Researcher: The target is a dehydrogenase from Paenibacillaceae.

Target sequence: MKHQAKNQQPELPKARNIRRTCQSELYRAIKRMKVWIPEDKVKAAEKLYFQKVAANLVWIHENRSNRQKQLEWWEAHVCDELVAILEVDRQRFADAFKDAYGG

Starting minibinder: MSEYFASLLSGEFTPEFFRAILRSFREEGVDPEVEEQLVRQYREYRRENGGGGRRRRAARRAAAQ

The predicted pose of the binder on its target:
């Protein structure tokens, strides 16, 4: 019997952790818009956002230190699809997301 | 903000790390089409980085400081 597995390095990203982060980012943007959105639309947007992030995790990793580039990617490839699901004003949503994401 | 992504993905994207991510996706029922897209992106990443040898050397050089 040996004690070998104790120093496993570092915690691996699980799908649920990625989902939670996507949910948090959307929540902050939606909160900033100060509008009520039906739960079913929010859930659908969360699913779509997770799919976009998960499918592009390598690119996100490569650009992990460049928030501006990540926001440009998001606006170019993700924003319109989320707007279509949430049925909100595109400019308000994009501004709210960028403000929430930029700090 | 996205501090989780910065913290979570701060290390090297090694083949072992990538395989562990795929295992988690499968175990948690992630849509196979999402996984396929990620795999294609990882293959391009590997091709452009020559198997990541550059990054390993840079890490060793920094540690020598």
């Amino acid at each position: 019997m040996k004690h070998q597995a104790k120093n496993q390095q570092p915690e691996l990203p699980k799908a649920r952790n990625i989902r939670r982060t996507c949910q948090s980012e959307l929540y902050r943007a939606i909160k900033r818009m100060k509008v009520w959105i039906p739960e079913d639309k929010v859930k659908a947007a969360e699913k779509l956002y997770f799919q976009k992030v998960a499918a592009n995790l390598v690119w996100i990793h490569e650009n992990r230190s460049n928030r501006q580039k990540q926001l440009e990617w998001w606006e170019a490839h993700v924003c319109d699809e989320l707007v279509a699901i949430l049925e909100v004003d595109r400019q308000r949503f994009a501004d709210a997301f960028k403000d929430a994401y930029g700090g | 903000m996205s501090e989780y992504f910065a913290s979570l993905l701060s290390g090297e994207f090694t083949p072992e790390f990538f395989r562990a991510i795929l295992r988690s996706f499968r175990e948690e029922g992630v849509d196979p089409e999402v996984e396929e897209q990620l795999v294609r992106q990882y293959r391009e990443y590997r091709r452009e980085n020559g198997g990541g040898g550059r990054r390993r050397r840079a890490a060793r050089r920094a540690a020598a400081q």

None of these binders has been made or assayed, so all structures and outcomes are computed predictions.

What happens with F13H, Q41L and Y45W? Binder F13 rests on target L57, V58 and H61, Q41 hydrogen-bonds to target N56 and nearby backbone, and Y45 lies against target V58 and E62.

Modeller: Predicted binding is much weaker, and the variant has no reliable placement. Histidine is more polar than phenylalanine, and leucine cannot make glutamine's side-chain hydrogen bonds. Either could matter, as could tryptophan's bulk.

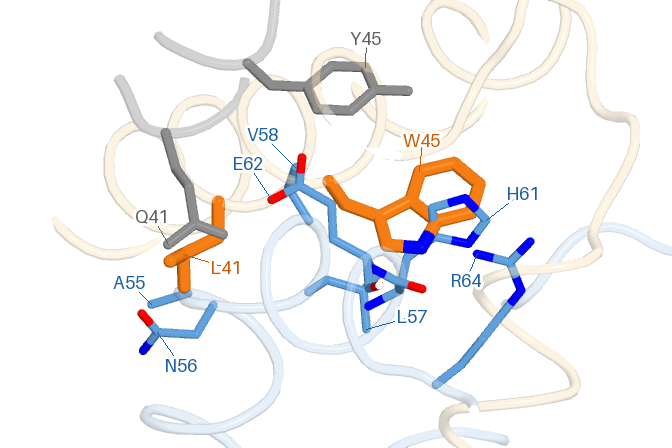
Q41L and Y45W laid onto the earlier pose near target N56, V58 and E62, with old side chains gray, new ones orange and target residues blue. Here and below, any dashes link polar atoms that lie close in one sampled model; a bond that most other predictions lack is treated as absent in the text.

Researcher: Back on the starting design, what about A6V, F17W and Y45F? A6 grazes target R64, F17 covers target L12 and P13, and Y45 meets target V58 and E62.

Modeller: The modelled interaction is about the same. Tryptophan also reaches target L57, while the other two keep their partners, suggesting that Y45's hydroxyl is dispensable.

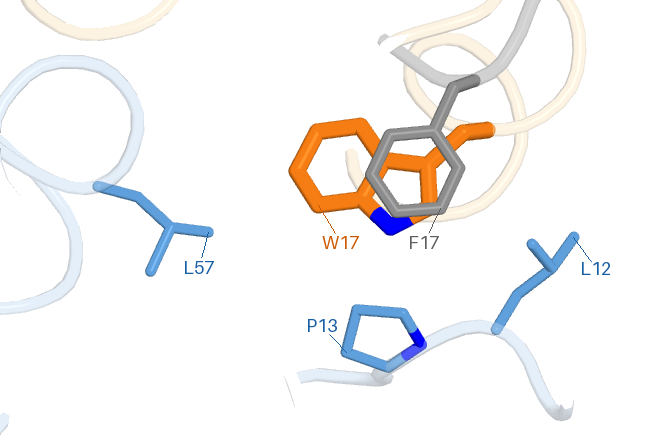
F17W beside target L12, P13 and L57.

Researcher: And E12H, F13V and L38W? Binder E12 skims target H61, F13 sits on target L57, V58 and H61, and L38 touches target A55 and L57.

Modeller: This variant is disfavored by the calculation, and its position is uncertain. Shrinking one hydrophobic side chain while enlarging another may spoil the fit around target L57.

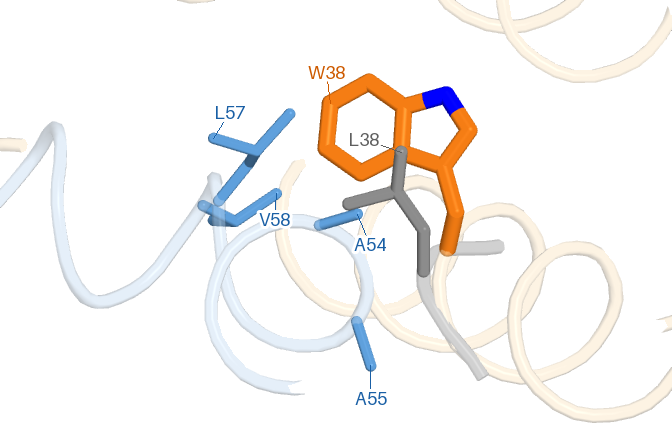
L38W near target A54, A55, L57 and V58.

Researcher: How do F5L, E28T and V34L fare? F5 contacts target I18, T21, E25 and V53. E28 meets target A15 and R16, and V34 lies on target Q51, A54 and A55.

Modeller: They are expected to reduce affinity. L5 retains only target T21 and V53, L34 only target Q51, and T28 moves to target R19, losing a hydrogen bond to R16's backbone. Thinner packing across these sites is a plausible cause.

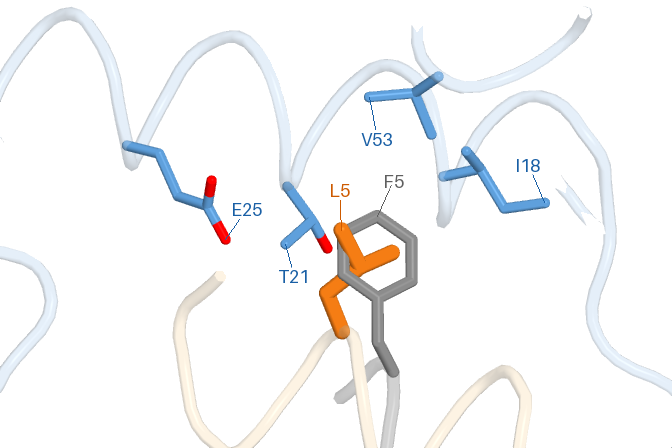
F5L among target I18, T21, E25 and V53.

Researcher: What about M1L alone? The methionine leans on target Y101.

Modeller: Predicted binding hardly changes. Leucine contacts target I60 and Q70, and its backbone hydrogen-bonds to Y101. This terminal residue seems able to trade partners.

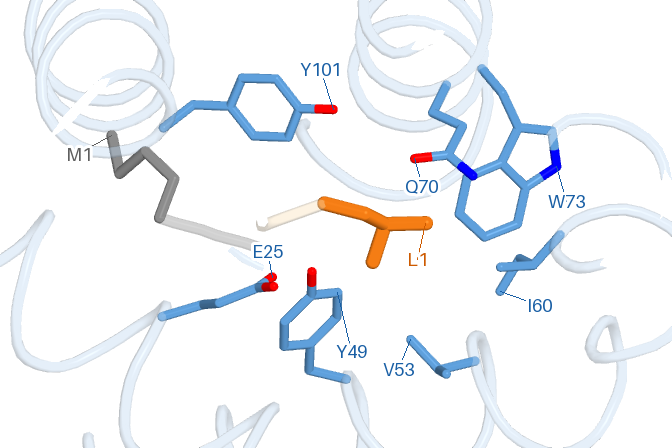
M1L near target I60, Q70 and Y101, with the old binder laid onto the new pose.

Researcher: Suppose we combine Y4E, F5L and F17M. Y4 touches target T21, F5 lies among target I18, T21, E25 and V53, and F17 covers target L12 and P13.

Modeller: The calculation has no real preference. E4 forms a salt bridge with target R20, L5 only brushes target V53 and I60, and M17 keeps target L12. The bridge may offset lost packing, or these rings may contribute little.

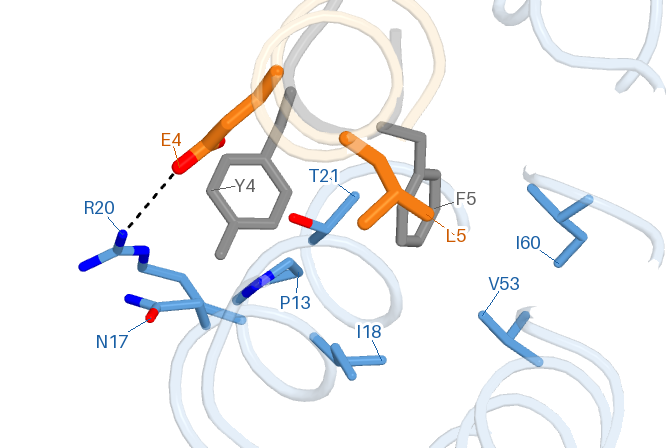
F5L and Y4E near target R20, T21, V53 and I60.

Researcher: What do L9S, F13S and Q41Y do? L9 contacts target L57, I60 and H61, beside F13 on target L57, V58 and H61. Q41 hydrogen-bonds to target N56 and the V58 and W59 backbone.

Modeller: The variant is predicted to bind more weakly, and its pose shifts. S9 has no stable partner, S13 scarcely reaches target H61, and Y41 meets target V58 and W59 without those hydrogen bonds. Small polar serines probably leave the hydrophobic patch poorly covered.

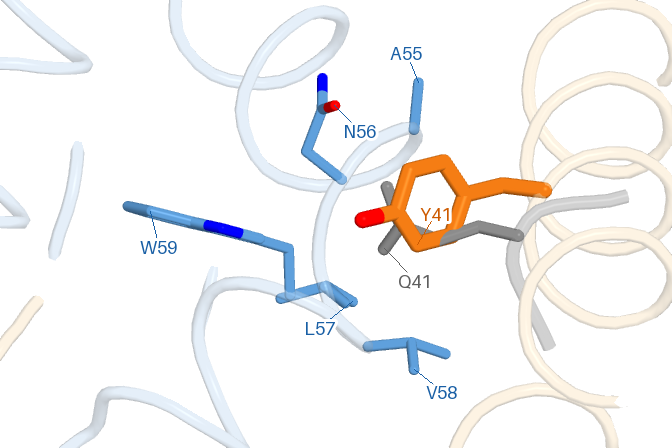
Q41Y beside target N56, V58 and W59.

Researcher: And F17E by itself, replacing the ring on target L12 and P13?

Modeller: Predicted binding is stronger, so this becomes the working design. Glutamate keeps L12 but loses P13, while binder F25 gains target F50 and L57. A charge may suit the nearby basic stretch of the target, but no salt bridge appears at E17, and the contacts don't fully explain the gain.

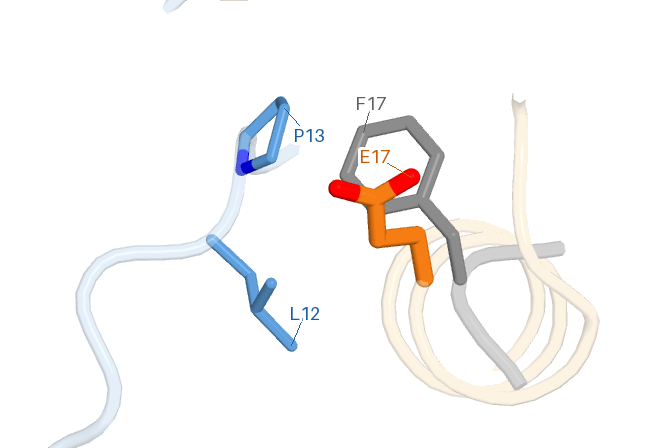
F17E beside target L12 and P13.

Researcher: With E17 in place, what does F13V do alone? F13 now rests on target L57 and H61.

Modeller: It is expected to reduce affinity sharply. Valine keeps H61 but loses L57, apparently being too short to span both. This isolates F13 as important, and fits the earlier variants that replaced it.

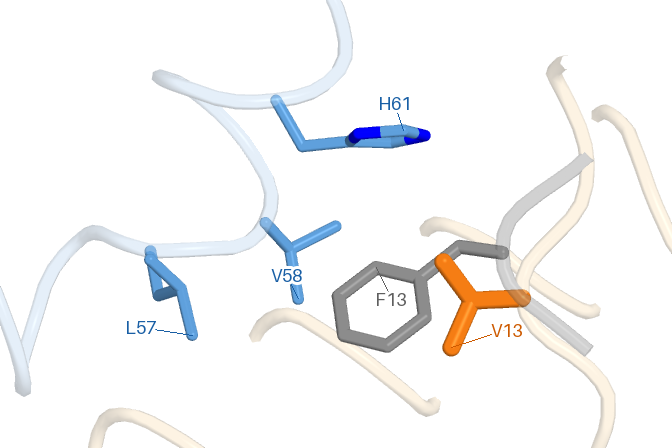
F13V near target L57, V58 and H61.

Researcher: What about E17K, F25P and L38R? E17 touches target L12, F25 nestles among target A15, I18, F50, A54 and L57, and L38 lightly contacts target A54, A55, L57 and V58.

Modeller: They are strongly disfavored by the calculation, with no dependable pose. Proline removes a well-packed ring and may disrupt the binder's second helix, while arginine brings charge to a hydrophobic surface. The effects can't be separated from the charge reversal at 17.

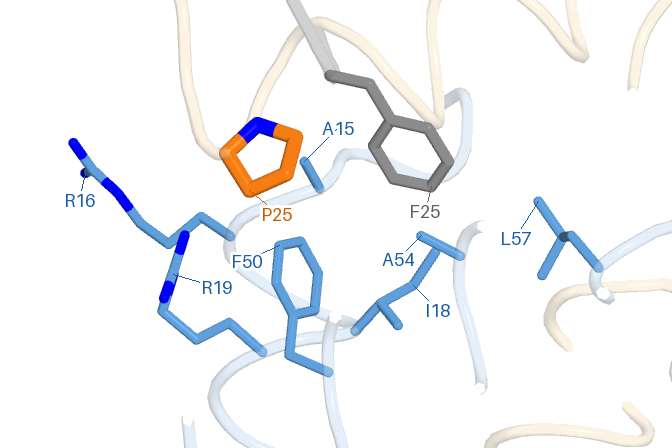
F25P laid onto the earlier pose among target A15, I18, F50, A54 and L57.

Researcher: And E28R alone? Binder E28 touches target A15 and forms a salt bridge with target R19.

Modeller: The modelled interaction gets far weaker, and the binder can't be placed with confidence. Arginine probably turns an attraction into repulsion beside target R16 and R19.

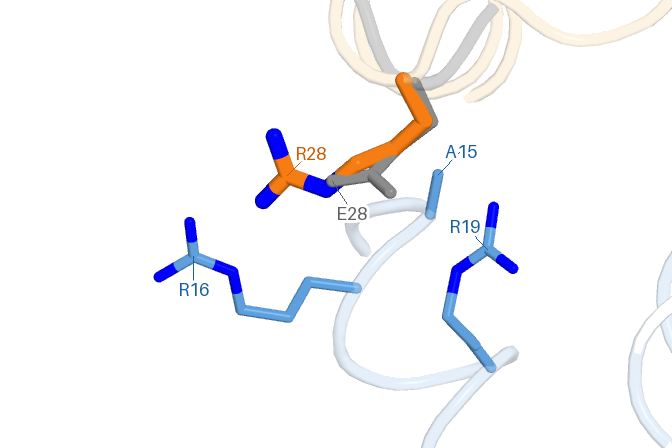
E28R laid onto the earlier pose near target A15, R16 and R19.

Researcher: How about S10W, E17L and Q41M? S10 grazes target R64, E17 touches target L12, and Q41 lies on target V58 while hydrogen-bonding to target N56.

Modeller: This variant is predicted to bind much more weakly. W10 reaches target P10, L17 barely meets target L12, and M41 contacts target N56, V58 and W59 without the hydrogen bond. Binder E28 also loses its bridge to target R19. Added hydrophobic bulk seems a poor substitute for these polar interactions.

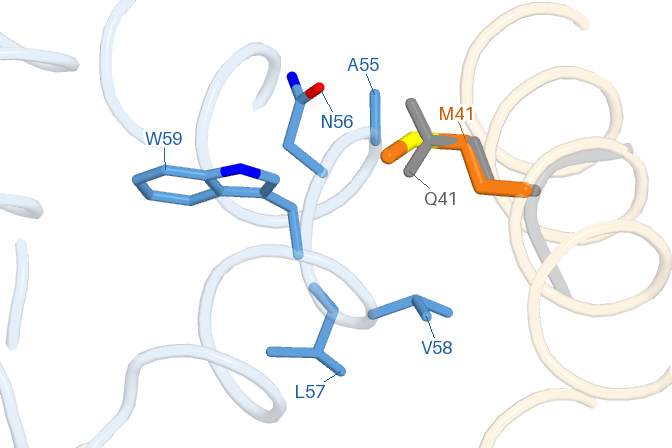
Q41M beside target N56, V58 and W59.

Researcher: What does G11P do? This binder loop glycine makes a backbone hydrogen bond to target H61.

Modeller: It is expected to enhance affinity and joins the working design. The hydrogen bond stays, binder E28 gains a salt bridge with target R16, and binder D31 meets target Q51. Proline restricts the backbone, so it may hold the loop in a shape suited to binding.

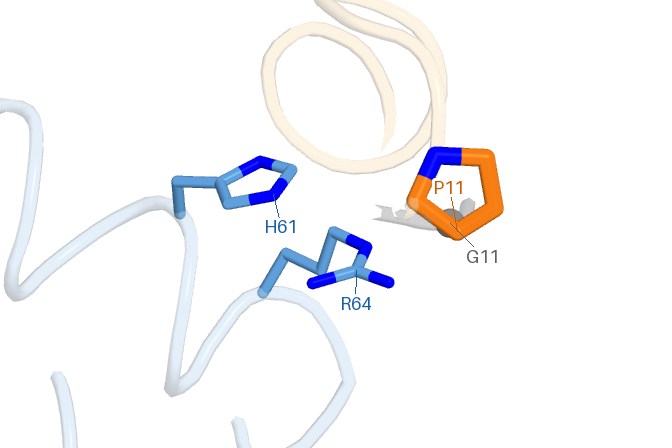
G11P near target H61 and R64.

Researcher: And E3S, L9F and F25Y? E3 has no stable partner, L9 touches target H61, and F25 sits among target A15, I18, F50, A54 and L57.

Modeller: Predicted binding is weaker. S3 hydrogen-bonds to target Q70 and the R64 backbone, and F9 moves onto target P13 and L57. Y25 hydrogen-bonds to target A54's backbone but loses I18, F50 and L57. Lost packing may outweigh the new bonds, though no single edit can be blamed.

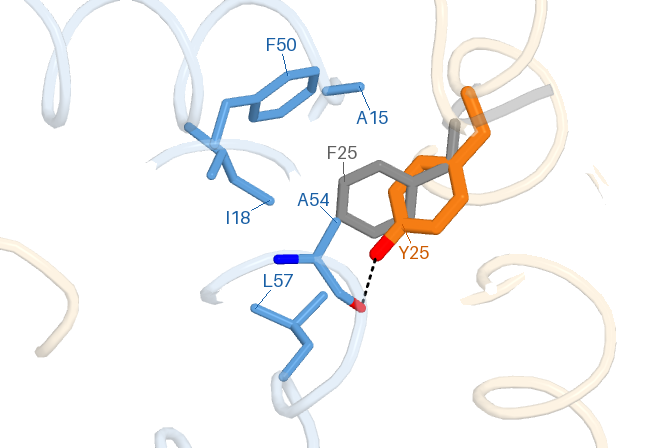
F25Y among target A15, I18, F50, A54 and L57.

Researcher: What if F25Y comes with A6D and L38F instead? F25 starts from the same pocket, A6 touches target R64, and L38 only skims target A54, A55, L57 and V58.

Modeller: That combination is favored by the calculation, and all three edits carry forward. Y25 again bonds to target A54's backbone, this time keeping I18. F38 settles on target L57 and V58, while D6 just brushes target R64. The larger ring at 38 may fill a gap, and the effect of F25Y seems to depend on its companions.

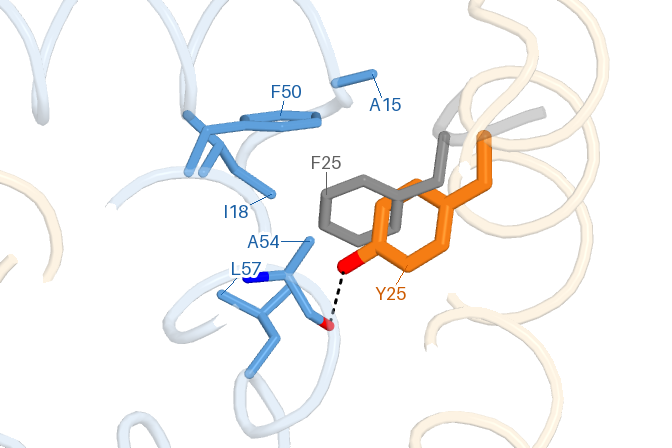
F25Y beside target A15, I18 and A54, with F50 and L57 nearby.

Researcher: What about S2T, Y4F and F5W? S2's backbone now hydrogen-bonds to target Y101, Y4 touches target N17, and F5 contacts target P13 and L57.

Modeller: The modelled interaction stays about level, so the working design stands. T2 has no lasting contact, F4 finds target I18, T21 and V53, and W5 meets target I60. This end of the binder appears to have several comparable arrangements.

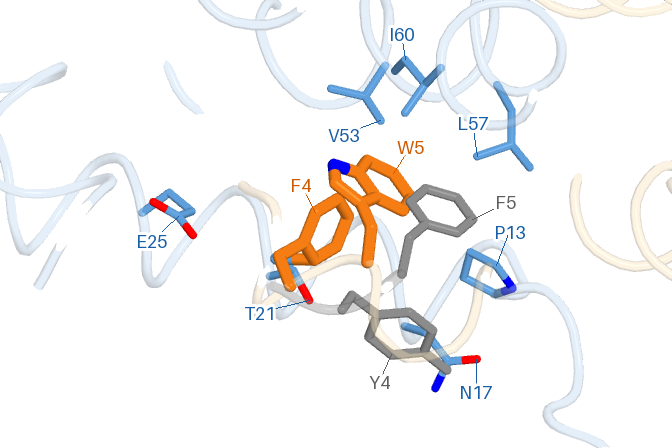
F5W and Y4F near target P13, N17, T21, V53, L57 and I60.

Researcher: And E3S alone? Binder E3 currently forms a salt bridge with target R28.

Modeller: Expected affinity is essentially unchanged, although serine makes no steady contact. The bridge probably adds little, perhaps because water competes for exposed charges.

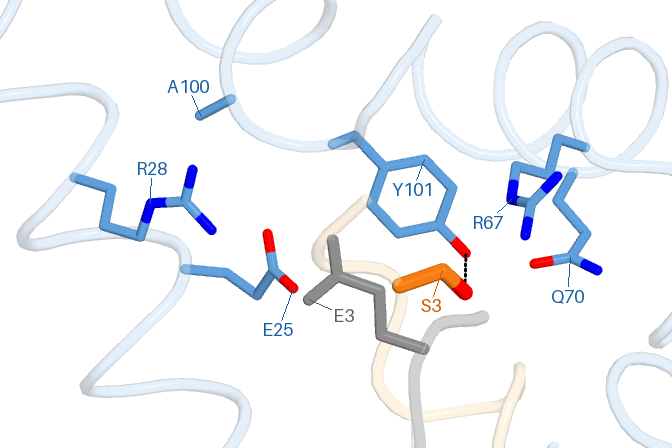
E3S near target R28, R67 and Q70.

Researcher: How do D6L, S10P and F38Y compare? D6 grazes target R64, S10 grazes target H61 and R64, and F38 lies on target L57 and V58.

Modeller: The variant is predicted to bind more tightly and becomes the working design. L6 rests against target R64 and Q70. Binder P10 contacts target P10, E11 and L12, and its backbone hydrogen-bonds to target H61. Y38 keeps the same partners. Fuller packing and a stiffer loop are plausible reasons, but the credit is shared.

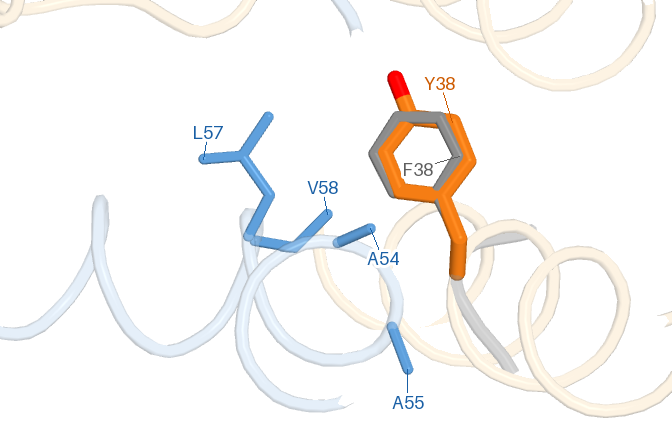
F38Y beside target A54, A55, L57 and V58.

Researcher: What about E17R, I21M and E28N? E17 touches target L12 and hydrogen-bonds to its backbone, and I21 contacts target L12, K14 and L57. E28 meets target A15 and F50 and pairs with target R19.

Modeller: The modelled interaction gets weaker. R17 hydrogen-bonds to target P10's backbone, M21 adds target I18, and N28 trades the R19 salt bridge for hydrogen bonds. Losing negative charge near a basic surface may be the cost, consistent with E28R.

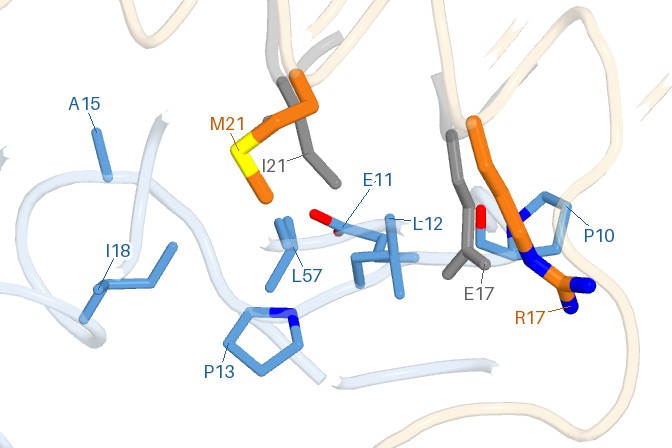
I21M and E17R near target P10, L12, I18 and L57.

Researcher: Which design comes out best overall?

Modeller: The working design, carrying A6L, S10P, G11P, F17E, F25Y and L38Y relative to the start. Its predicted binding is far stronger, and its interface is modelled with confidence.

Best design: MSEYFLSLLPPEFTPEEFRAILRSYREEGVDPEVEEQYVRQYREYRRENGGGGRRRRAARRAAAQ

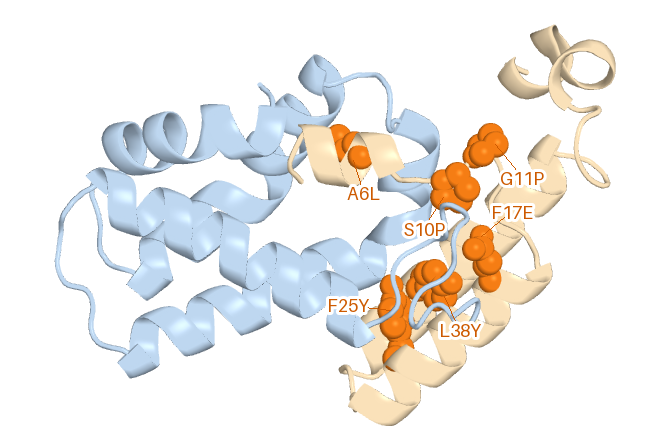
The whole final complex, with the target pale blue, the binder pale orange and side chains that differ from the start as orange spheres.

Researcher: So what does this target want from a binder?

Modeller: The predictions favor large hydrophobic side chains over target L57, V58 and H61, most clearly binder F13. The best design adds aromatic rings at 38 on the same patch and at 25 against target A15, I18 and A54, though neither was changed alone. They also favor glutamate at binder 28, facing target R16 and R19, glutamate at 17, and proline at 11. Proline at 10 and leucine at 6 have support only in combination. Binder Q41 looks worth keeping for its hydrogen bonds around target N56, since every variant replacing it, always alongside other edits, is disfavored. The binder's first five positions appear more tolerant.

The predictions argue against shrinking F13 or putting positive charge at 28. Less certainly, they disfavor serine at 9, basic residues at 17, proline at 25 and arginine at 38.